The surface this nanobody covers on NblA, a cyanobacterial phycobilisome degradation protein, is a hydrophobic patch formed by helices and a connecting loop, with charged and polar residues around its rim.

Target: MMTPQVSAPQLSIEQIVLEIFSTRRITRTDRRRLMSMLLAKDFLSSEEQNSINRMFESLRQGAIRVVD

Starting nanobody: EVQLLESGGGLVQPGGSLRLSCAASGRNLNVYTMAWFRQAPGKERELVSEIDLRGSTNYADSVKGRFTISRDNSKNTLYLQMNSLKPEDTAVYYCNARFFLLPDEDGYWGQGTLVTVSS

Both the structures and the outcomes here are computed, not measured. Numbering runs sequentially along each chain, without an antibody numbering scheme. Every mutation is in the binder and is tested against the working design, the best so far.

## Positions 28 and 99

Binder Asn28, in CDR1, rests on target Leu44, and Phe99, in CDR3, on target Leu34, Met35 and Leu38. Is binding diminished in the Asn28→Met/Phe99→Asp variant?

Prediction: Yes, diminished. No reliable complex emerges. Burying a carboxylate among hydrophobic residues is a plausible cost, though the mutations are not separated.

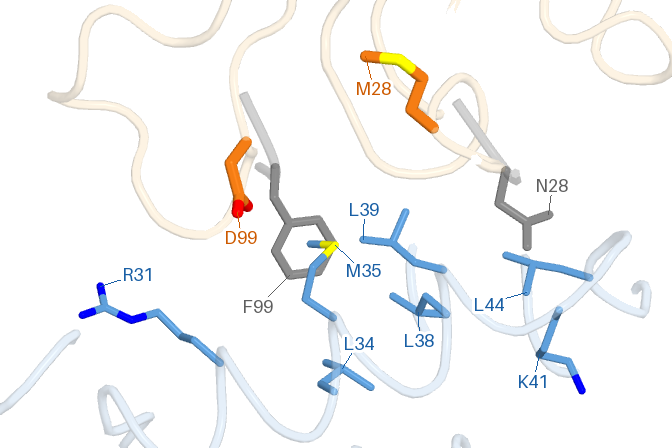
Asn28→Met/Phe99→Asp near target Met35, Leu38 and Leu44, with old side chains gray, new ones orange and target residues blue. In every panel, a dashed line is a polar contact in that particular model; a bond that most other predictions lack is treated as absent in the text.

## Positions 99, 101 and 102

Alongside Phe99, binder Leu101 touches target Ile26, Arg31, Leu34 and Leu59, while Leu102 touches target Arg31 and Met35. Could you say whether Phe99→Trp/Leu101→Val/Leu102→Phe is favourable?

Prediction: No, strongly unfavourable. The binder's placement becomes uncertain. All three remain hydrophobic, so shape may matter as much as greasiness.

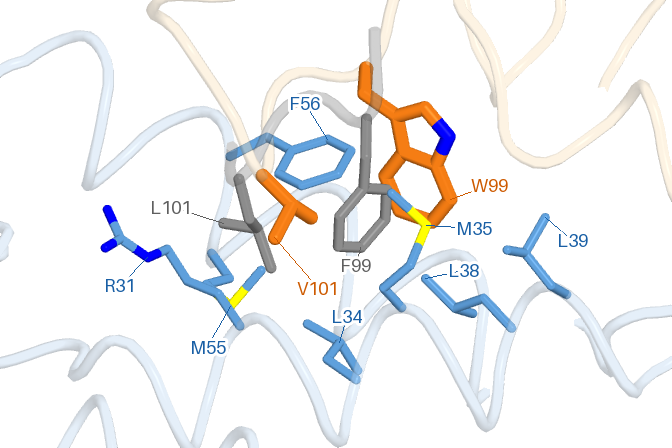
Phe99→Trp and Leu101→Val near target Arg31, Leu34 and Met35.

## Position 28

Binder Asn28 still lies against target Leu44. Would you expect Asn28→Val to help engage the target?

Prediction: No, engagement seems unaffected. Valine meets target Asp42, Phe43 and Leu44, and binder Val31 reaches target Ile52, yet these contacts bring no clear gain. We keep the starting design.

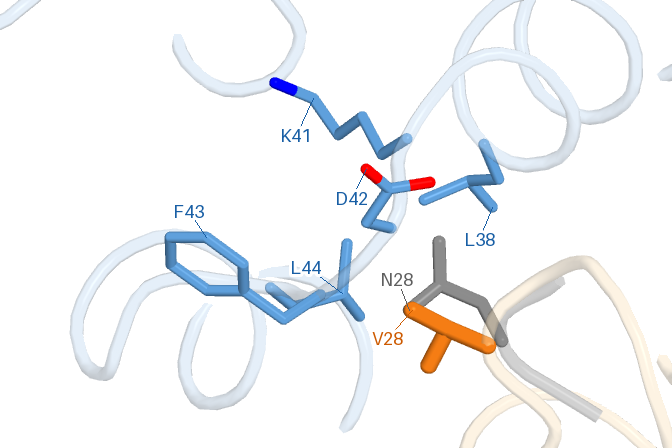
Asn28→Val beside target Asp42, Phe43 and Leu44.

## Positions 27 and 30

In CDR1, Arg27 lies against target Leu39 and Lys41 and forms a salt bridge with Asp42; binder Asn30 hydrogen-bonds to target Gln49. Does Arg27→Asp/Asn30→Tyr diminish binding?

Prediction: Yes, it does. The pose is unresolved. Aspartate may repel target Asp42, or tyrosine may be too bulky.

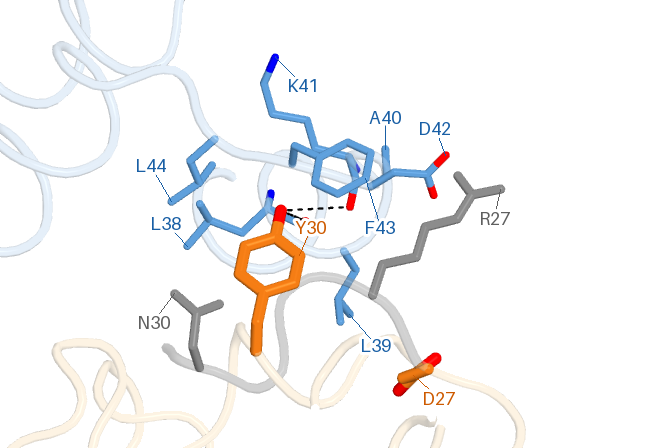
Arg27→Asp/Asn30→Tyr near target Leu39, Lys41 and Asp42.

## Positions 28, 32 and 102

Binder Asn28 touches target Leu44, Tyr32 of CDR1 grazes target Leu39, and Leu102 meets target Arg31 and Met35. Is Asn28→Leu/Tyr32→Trp/Leu102→Arg a favourable change?

Prediction: Neutral, neither favourable nor harmful. The tryptophan covers target Met35 and Leu39, but the new leucine has no lasting contact and the arginine sits near like-charged target Arg31. The binder also loses polar links to target Gln49 and Arg32. Gains and losses perhaps cancel, and we keep none of these mutations.

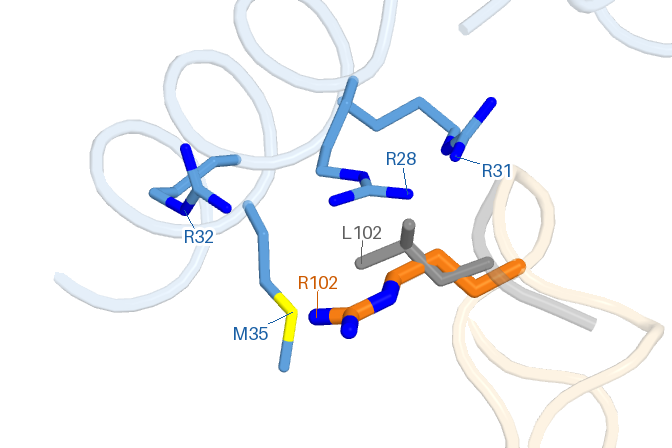
Leu102→Arg near target Arg28, Arg31 and Arg32.

## Positions 32 and 101

Binder Tyr32 only brushes target Leu39, whereas Leu101 nestles among target Ile26, Arg31, Leu34 and Leu59. Should Tyr32→Asp/Leu101→Ile help engagement?

Prediction: No, it should hinder it severely. No dependable pose remains. Charge beside the hydrophobic patch could be responsible, as could isoleucine's different branching.

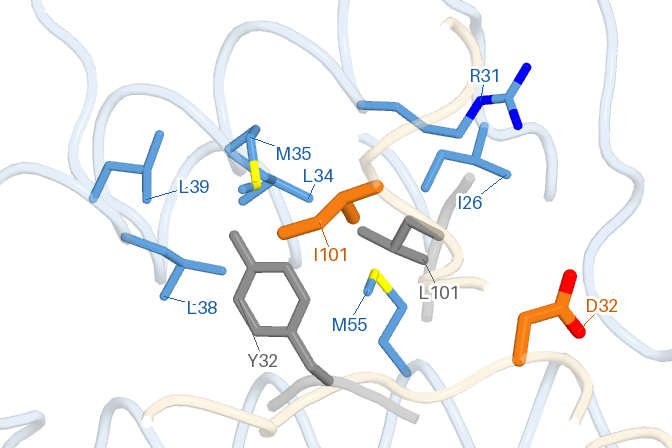
Tyr32→Asp/Leu101→Ile near target Ile26, Leu34 and Leu39.

## Positions 30, 31 and 54

Binder Asn30 hydrogen-bonds to target Gln49, and Val31 touches target Leu38. In CDR2, Arg54 lies on target Phe56 and pairs with Glu57. Is binding diminished in the Asn30→Ser/Val31→Phe/Arg54→Leu variant?

Prediction: No; it is enhanced. Serine makes no steady contact, but phenylalanine spans target Leu38, Leu44 and Ile52, and leucine meets target Asn53, Phe56 and Glu57. Binder Asp52 gains a salt bridge to target Arg60. Broader packing plausibly outweighs the lost polar bonds. All three mutations enter the working design.

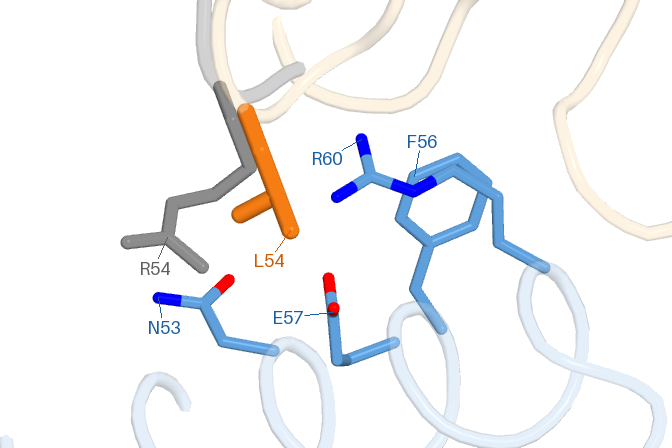
Arg54→Leu beside target Asn53, Phe56, Glu57 and Arg60.

## Positions 101 and 105

Binder Leu101 now contacts target Arg31, Leu34 and Met55, and Glu105, also in CDR3, forms salt bridges with target Arg28 and Arg32. Would you call Leu101→Pro/Glu105→Gln favourable?

Prediction: No, very unfavourable. The complex cannot be placed reliably. Proline may distort the loop, while glutamine removes a charge that complements the arginines.

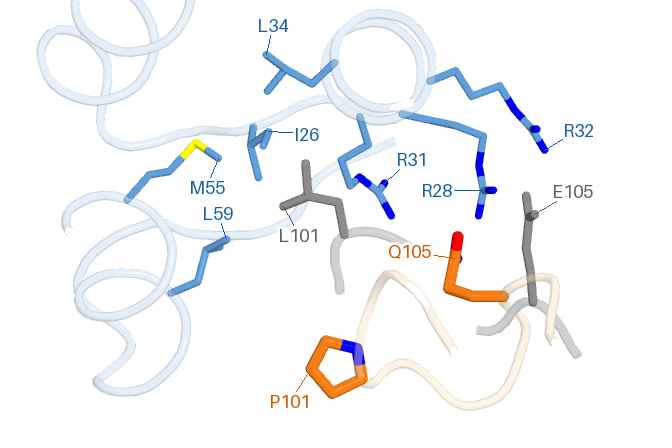
Leu101→Pro/Glu105→Gln, laid onto the earlier pose, near target Arg28, Arg32 and Leu34.

## Positions 27, 99 and 102

Binder Arg27 touches target Leu39 and hydrogen-bonds to its backbone. Phe99 covers target Met35 and Leu38, and Leu102 skims target Arg28, Arg31 and Met35. Would you expect Arg27→Ser/Phe99→Leu/Leu102→Thr to help?

Prediction: No, it should hinder engagement greatly. The pose is uncertain. Shrinking three side chains together may remove too much packing.

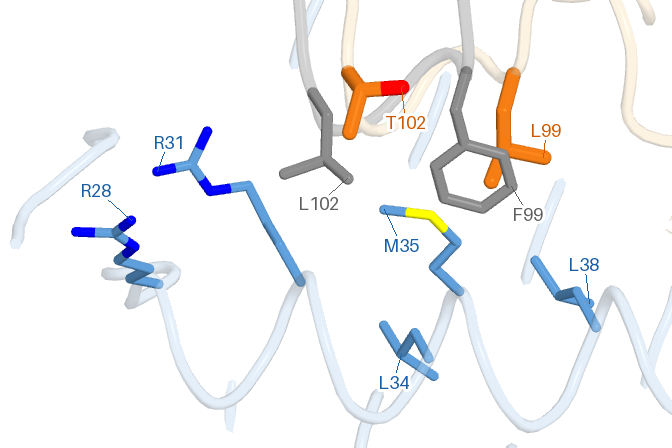
Phe99→Leu and Leu102→Thr near target Arg31, Met35 and Leu38.

## Positions 31 and 99

Binder Phe31 spans target Leu38, Leu44 and Ile52, while Phe99 covers target Met35 and Leu38. Does Phe31→Val/Phe99→Leu diminish binding?

Prediction: Yes, diminished. Valine retains only target Leu38, and leucine only Met35. Binder Arg27 regains its bridge to target Asp42, but Glu105 loses its bridge to target Arg28. Thinner hydrophobic coverage may contribute.

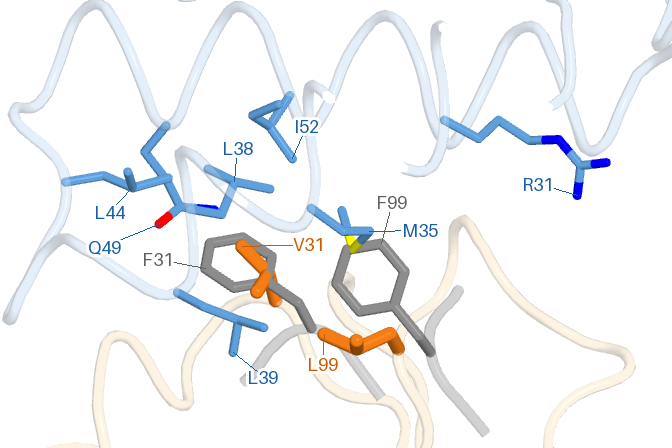
Phe31→Val/Phe99→Leu near target Met35, Leu38, Leu44 and Ile52.

## Position 99

Binder Phe99 remains on target Met35 and Leu38. Could you say whether Phe99→Trp alone is favourable?

Prediction: No, strongly unfavourable. This single mutation leaves no convincing pose, suggesting too little room for the larger ring.

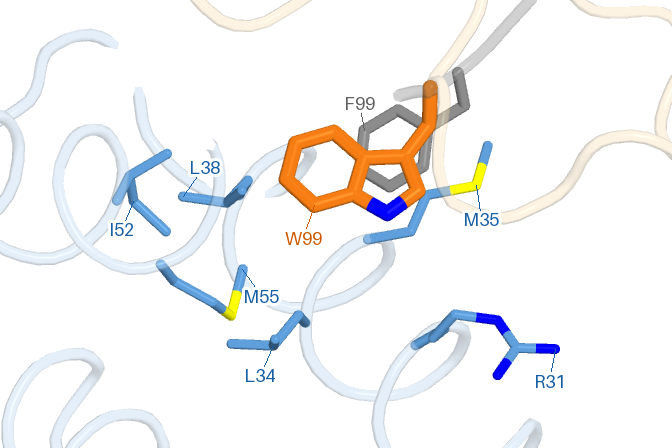
Phe99→Trp near target Leu34, Met35 and Leu38.

## Position 99 again

Take the same binder Phe99, against target Met35 and Leu38. Would you expect Phe99→Ser to help?

Prediction: Yes, it should help. Serine touches only target Met35. Binder Phe31 leaves target Leu44 and Ile52 and joins Tyr32 on that methionine, while binder Ser30 hydrogen-bonds to target Gln49. A small, uncharged residue may let CDR1 settle differently. Ser99 joins the working design.

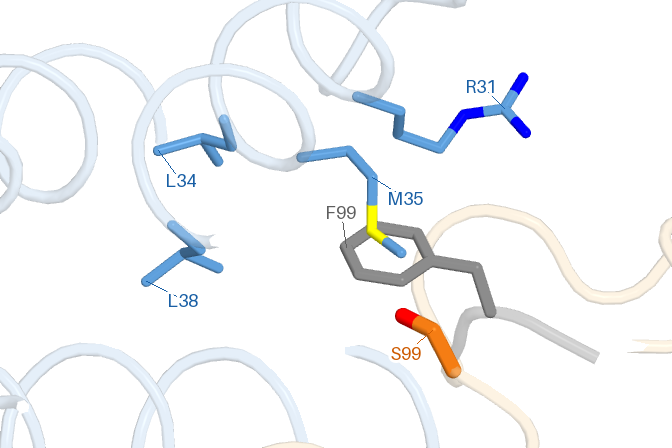
Phe99→Ser near target Met35 and Leu38.

## Positions 52 and 100

Binder Asp52, in CDR2, touches target Phe56 and pairs with Arg60. Phe100, in CDR3, sits among target Ile52, Phe56 and Leu59. Is binding diminished in the Asp52→Gln/Phe100→Gln variant?

Prediction: Yes, greatly. No trustworthy complex forms. Losing the salt bridge, placing an amide in a hydrophobic site, or both could explain it.

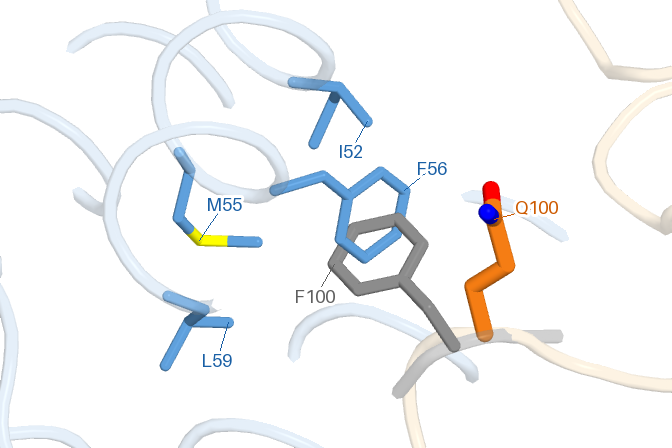
Phe100→Gln among target Ile52, Met55, Phe56 and Leu59.

## Positions 28 and 101

Binder Asn28 now touches target Phe43, and Leu101 lies on target Leu34 and Met35. Is Asn28→Gly/Leu101→Arg a favourable change?

Prediction: No, markedly unfavourable. The placement is unreliable. Arginine probably suits neither these hydrophobic partners nor the nearby target arginines, and glycine may loosen CDR1.

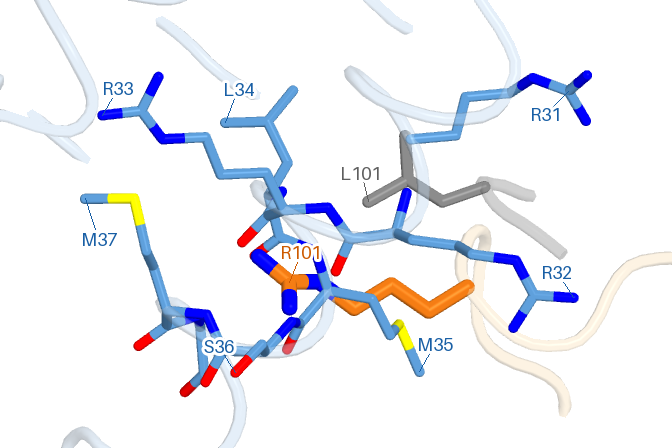
Leu101→Arg, laid onto the earlier pose, near target Arg31, Leu34 and Met35.

## Positions 53, 54 and 101

In CDR2, Leu53 touches target Phe56, and Leu54 meets target Asn53, Phe56 and Glu57. Binder Leu101 rests on target Leu34 and Met35. Should Leu53→Ile/Leu54→Tyr/Leu101→Lys help engagement?

Prediction: No, it should hinder it badly. Again no firm pose appears. Lysine on a hydrophobic surface is one suspect, and altered packing around target Phe56 another.

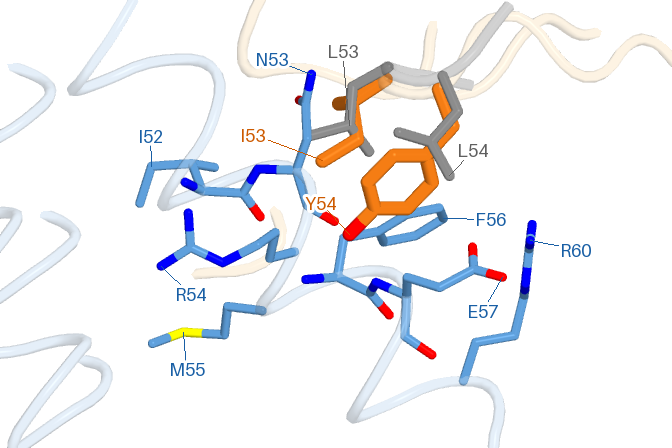
Leu53→Ile and Leu54→Tyr, laid onto the earlier pose, near target Asn53, Phe56 and Glu57.

## Positions 31 and 98

Binder Phe31 covers target Met35, Leu38 and Leu39, while Arg98, in CDR3, has no lasting target contact. Does Phe31→Ile/Arg98→Lys diminish binding?

Prediction: No; it is enhanced. Isoleucine touches only target Leu38, and lysine has no steady partner, so the contacts do not explain the gain. We carry both forward.

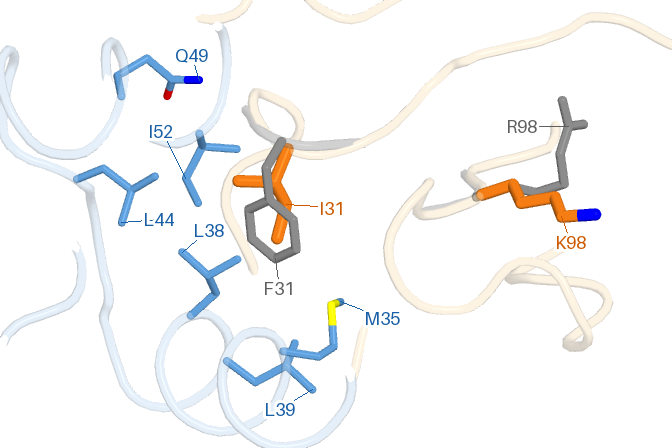
Phe31→Ile/Arg98→Lys, with target Met35, Leu38 and Leu39.

## Positions 53, 99 and 100

Binder Leu53 touches target Phe56, Ser99 touches target Met35, and Phe100 sits among target Ile52, Met55, Phe56 and Leu59. Would you call Leu53→Ile/Ser99→Ile/Phe100→Ile favourable?

Prediction: No, strongly unfavourable. The pose is undefined. Branched isoleucine may crowd position 99 or fill the aromatic site at 100 poorly.

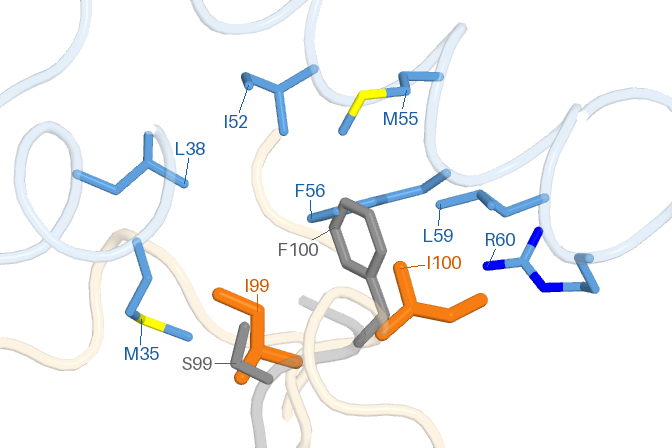
Ser99→Ile and Phe100→Ile near target Met35, Ile52 and Phe56.

## Positions 27, 31, 33 and 34

In CDR1, Arg27 contacts target Leu39, including its backbone, and pairs with Asp42. Binder Ile31 touches target Leu38, Thr33 grazes target Phe56, and binder Met34 has no steady contact. Would you expect Arg27→Ser/Ile31→Phe/Thr33→Ile/Met34→Leu to help?

Prediction: Yes, it should help. The restored phenylalanine covers target Met35 and Leu38, and isoleucine settles on target Phe56. Serine merely brushes target Leu39, and the new leucine has no lasting contact. Added hydrophobic packing may outweigh the lost salt bridge. All four enter the working design.

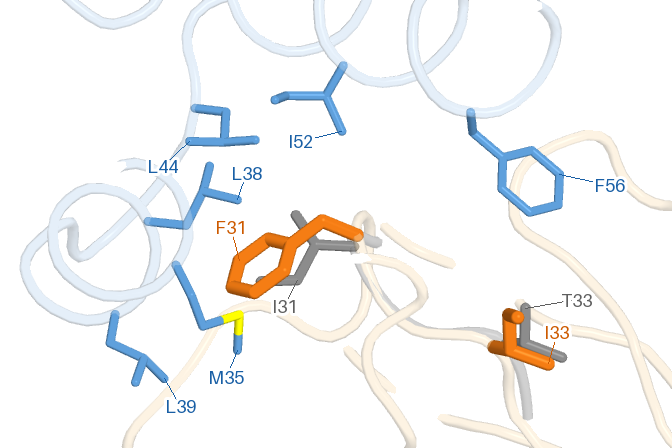
Ile31→Phe and Thr33→Ile near target Met35, Leu38 and Phe56.

## Positions 28 and 105

Binder Asn28 now hydrogen-bonds to the backbone of target Asp42, and Glu105 no longer has a steady partner. Is binding diminished in the Asn28→Val/Glu105→Asp variant?

Prediction: No; it is enhanced. Valine lies against target Asp42 and Phe43, binder Phe31 regains target Leu44, and the aspartate makes no lasting contact. Valine alone was neutral earlier, so the gain may depend on the changed surroundings or on Asp105. We keep both.

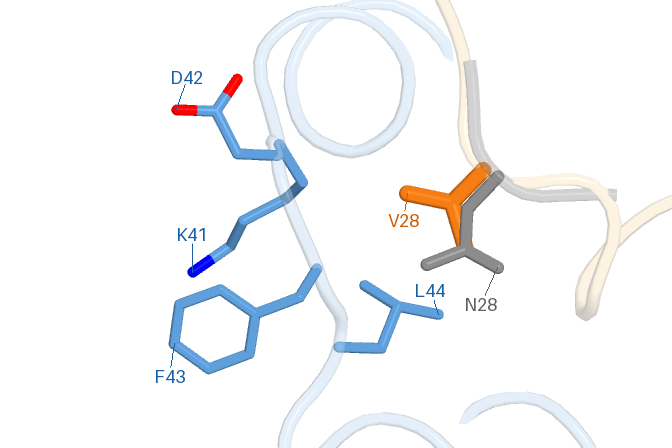
Asn28→Val beside target Asp42, Phe43 and Leu44.

## What the target asks of a binder

This last working design is the best overall, predicted to bind far better than the start, with a confidently modelled interface.

Final nanobody: EVQLLESGGGLVQPGGSLRLSCAASGSVLSFYILAWFRQAPGKERELVSEIDLLGSTNYADSVKGRFTISRDNSKNTLYLQMNSLKPEDTAVYYCNAKSFLLPDDDGYWGQGTLVTVSS

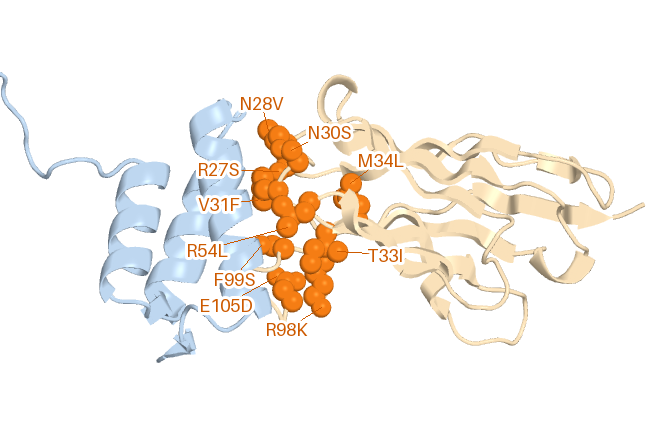
The final complex, with the target pale blue, the binder pale orange and side chains that differ from the start as orange spheres.

The predictions favour hydrophobic coverage of two neighbouring areas. Around target Leu34, Met35 and Leu38, that means binder Leu101, Leu102, Tyr32 and a sizeable hydrophobic residue at 31, with Val28 on the adjoining target loop. Around target Phe56, it means aromatic binder Phe100 and aliphatic Ile33, Leu53 and Leu54. Binder position 99 does best small and uncharged, the only gain traced to a single mutation.

At the rim, the favoured design links binder Ser30 to target Gln49 and binder Asp52 to target Arg60, while the starting salt bridges appear dispensable.

The predictions argue against tryptophan at binder position 99 and, less directly, against charge on the hydrophobic patch or replacing Phe100 or Leu101. Every variant altering either residue fares far worse, though each also carries other mutations.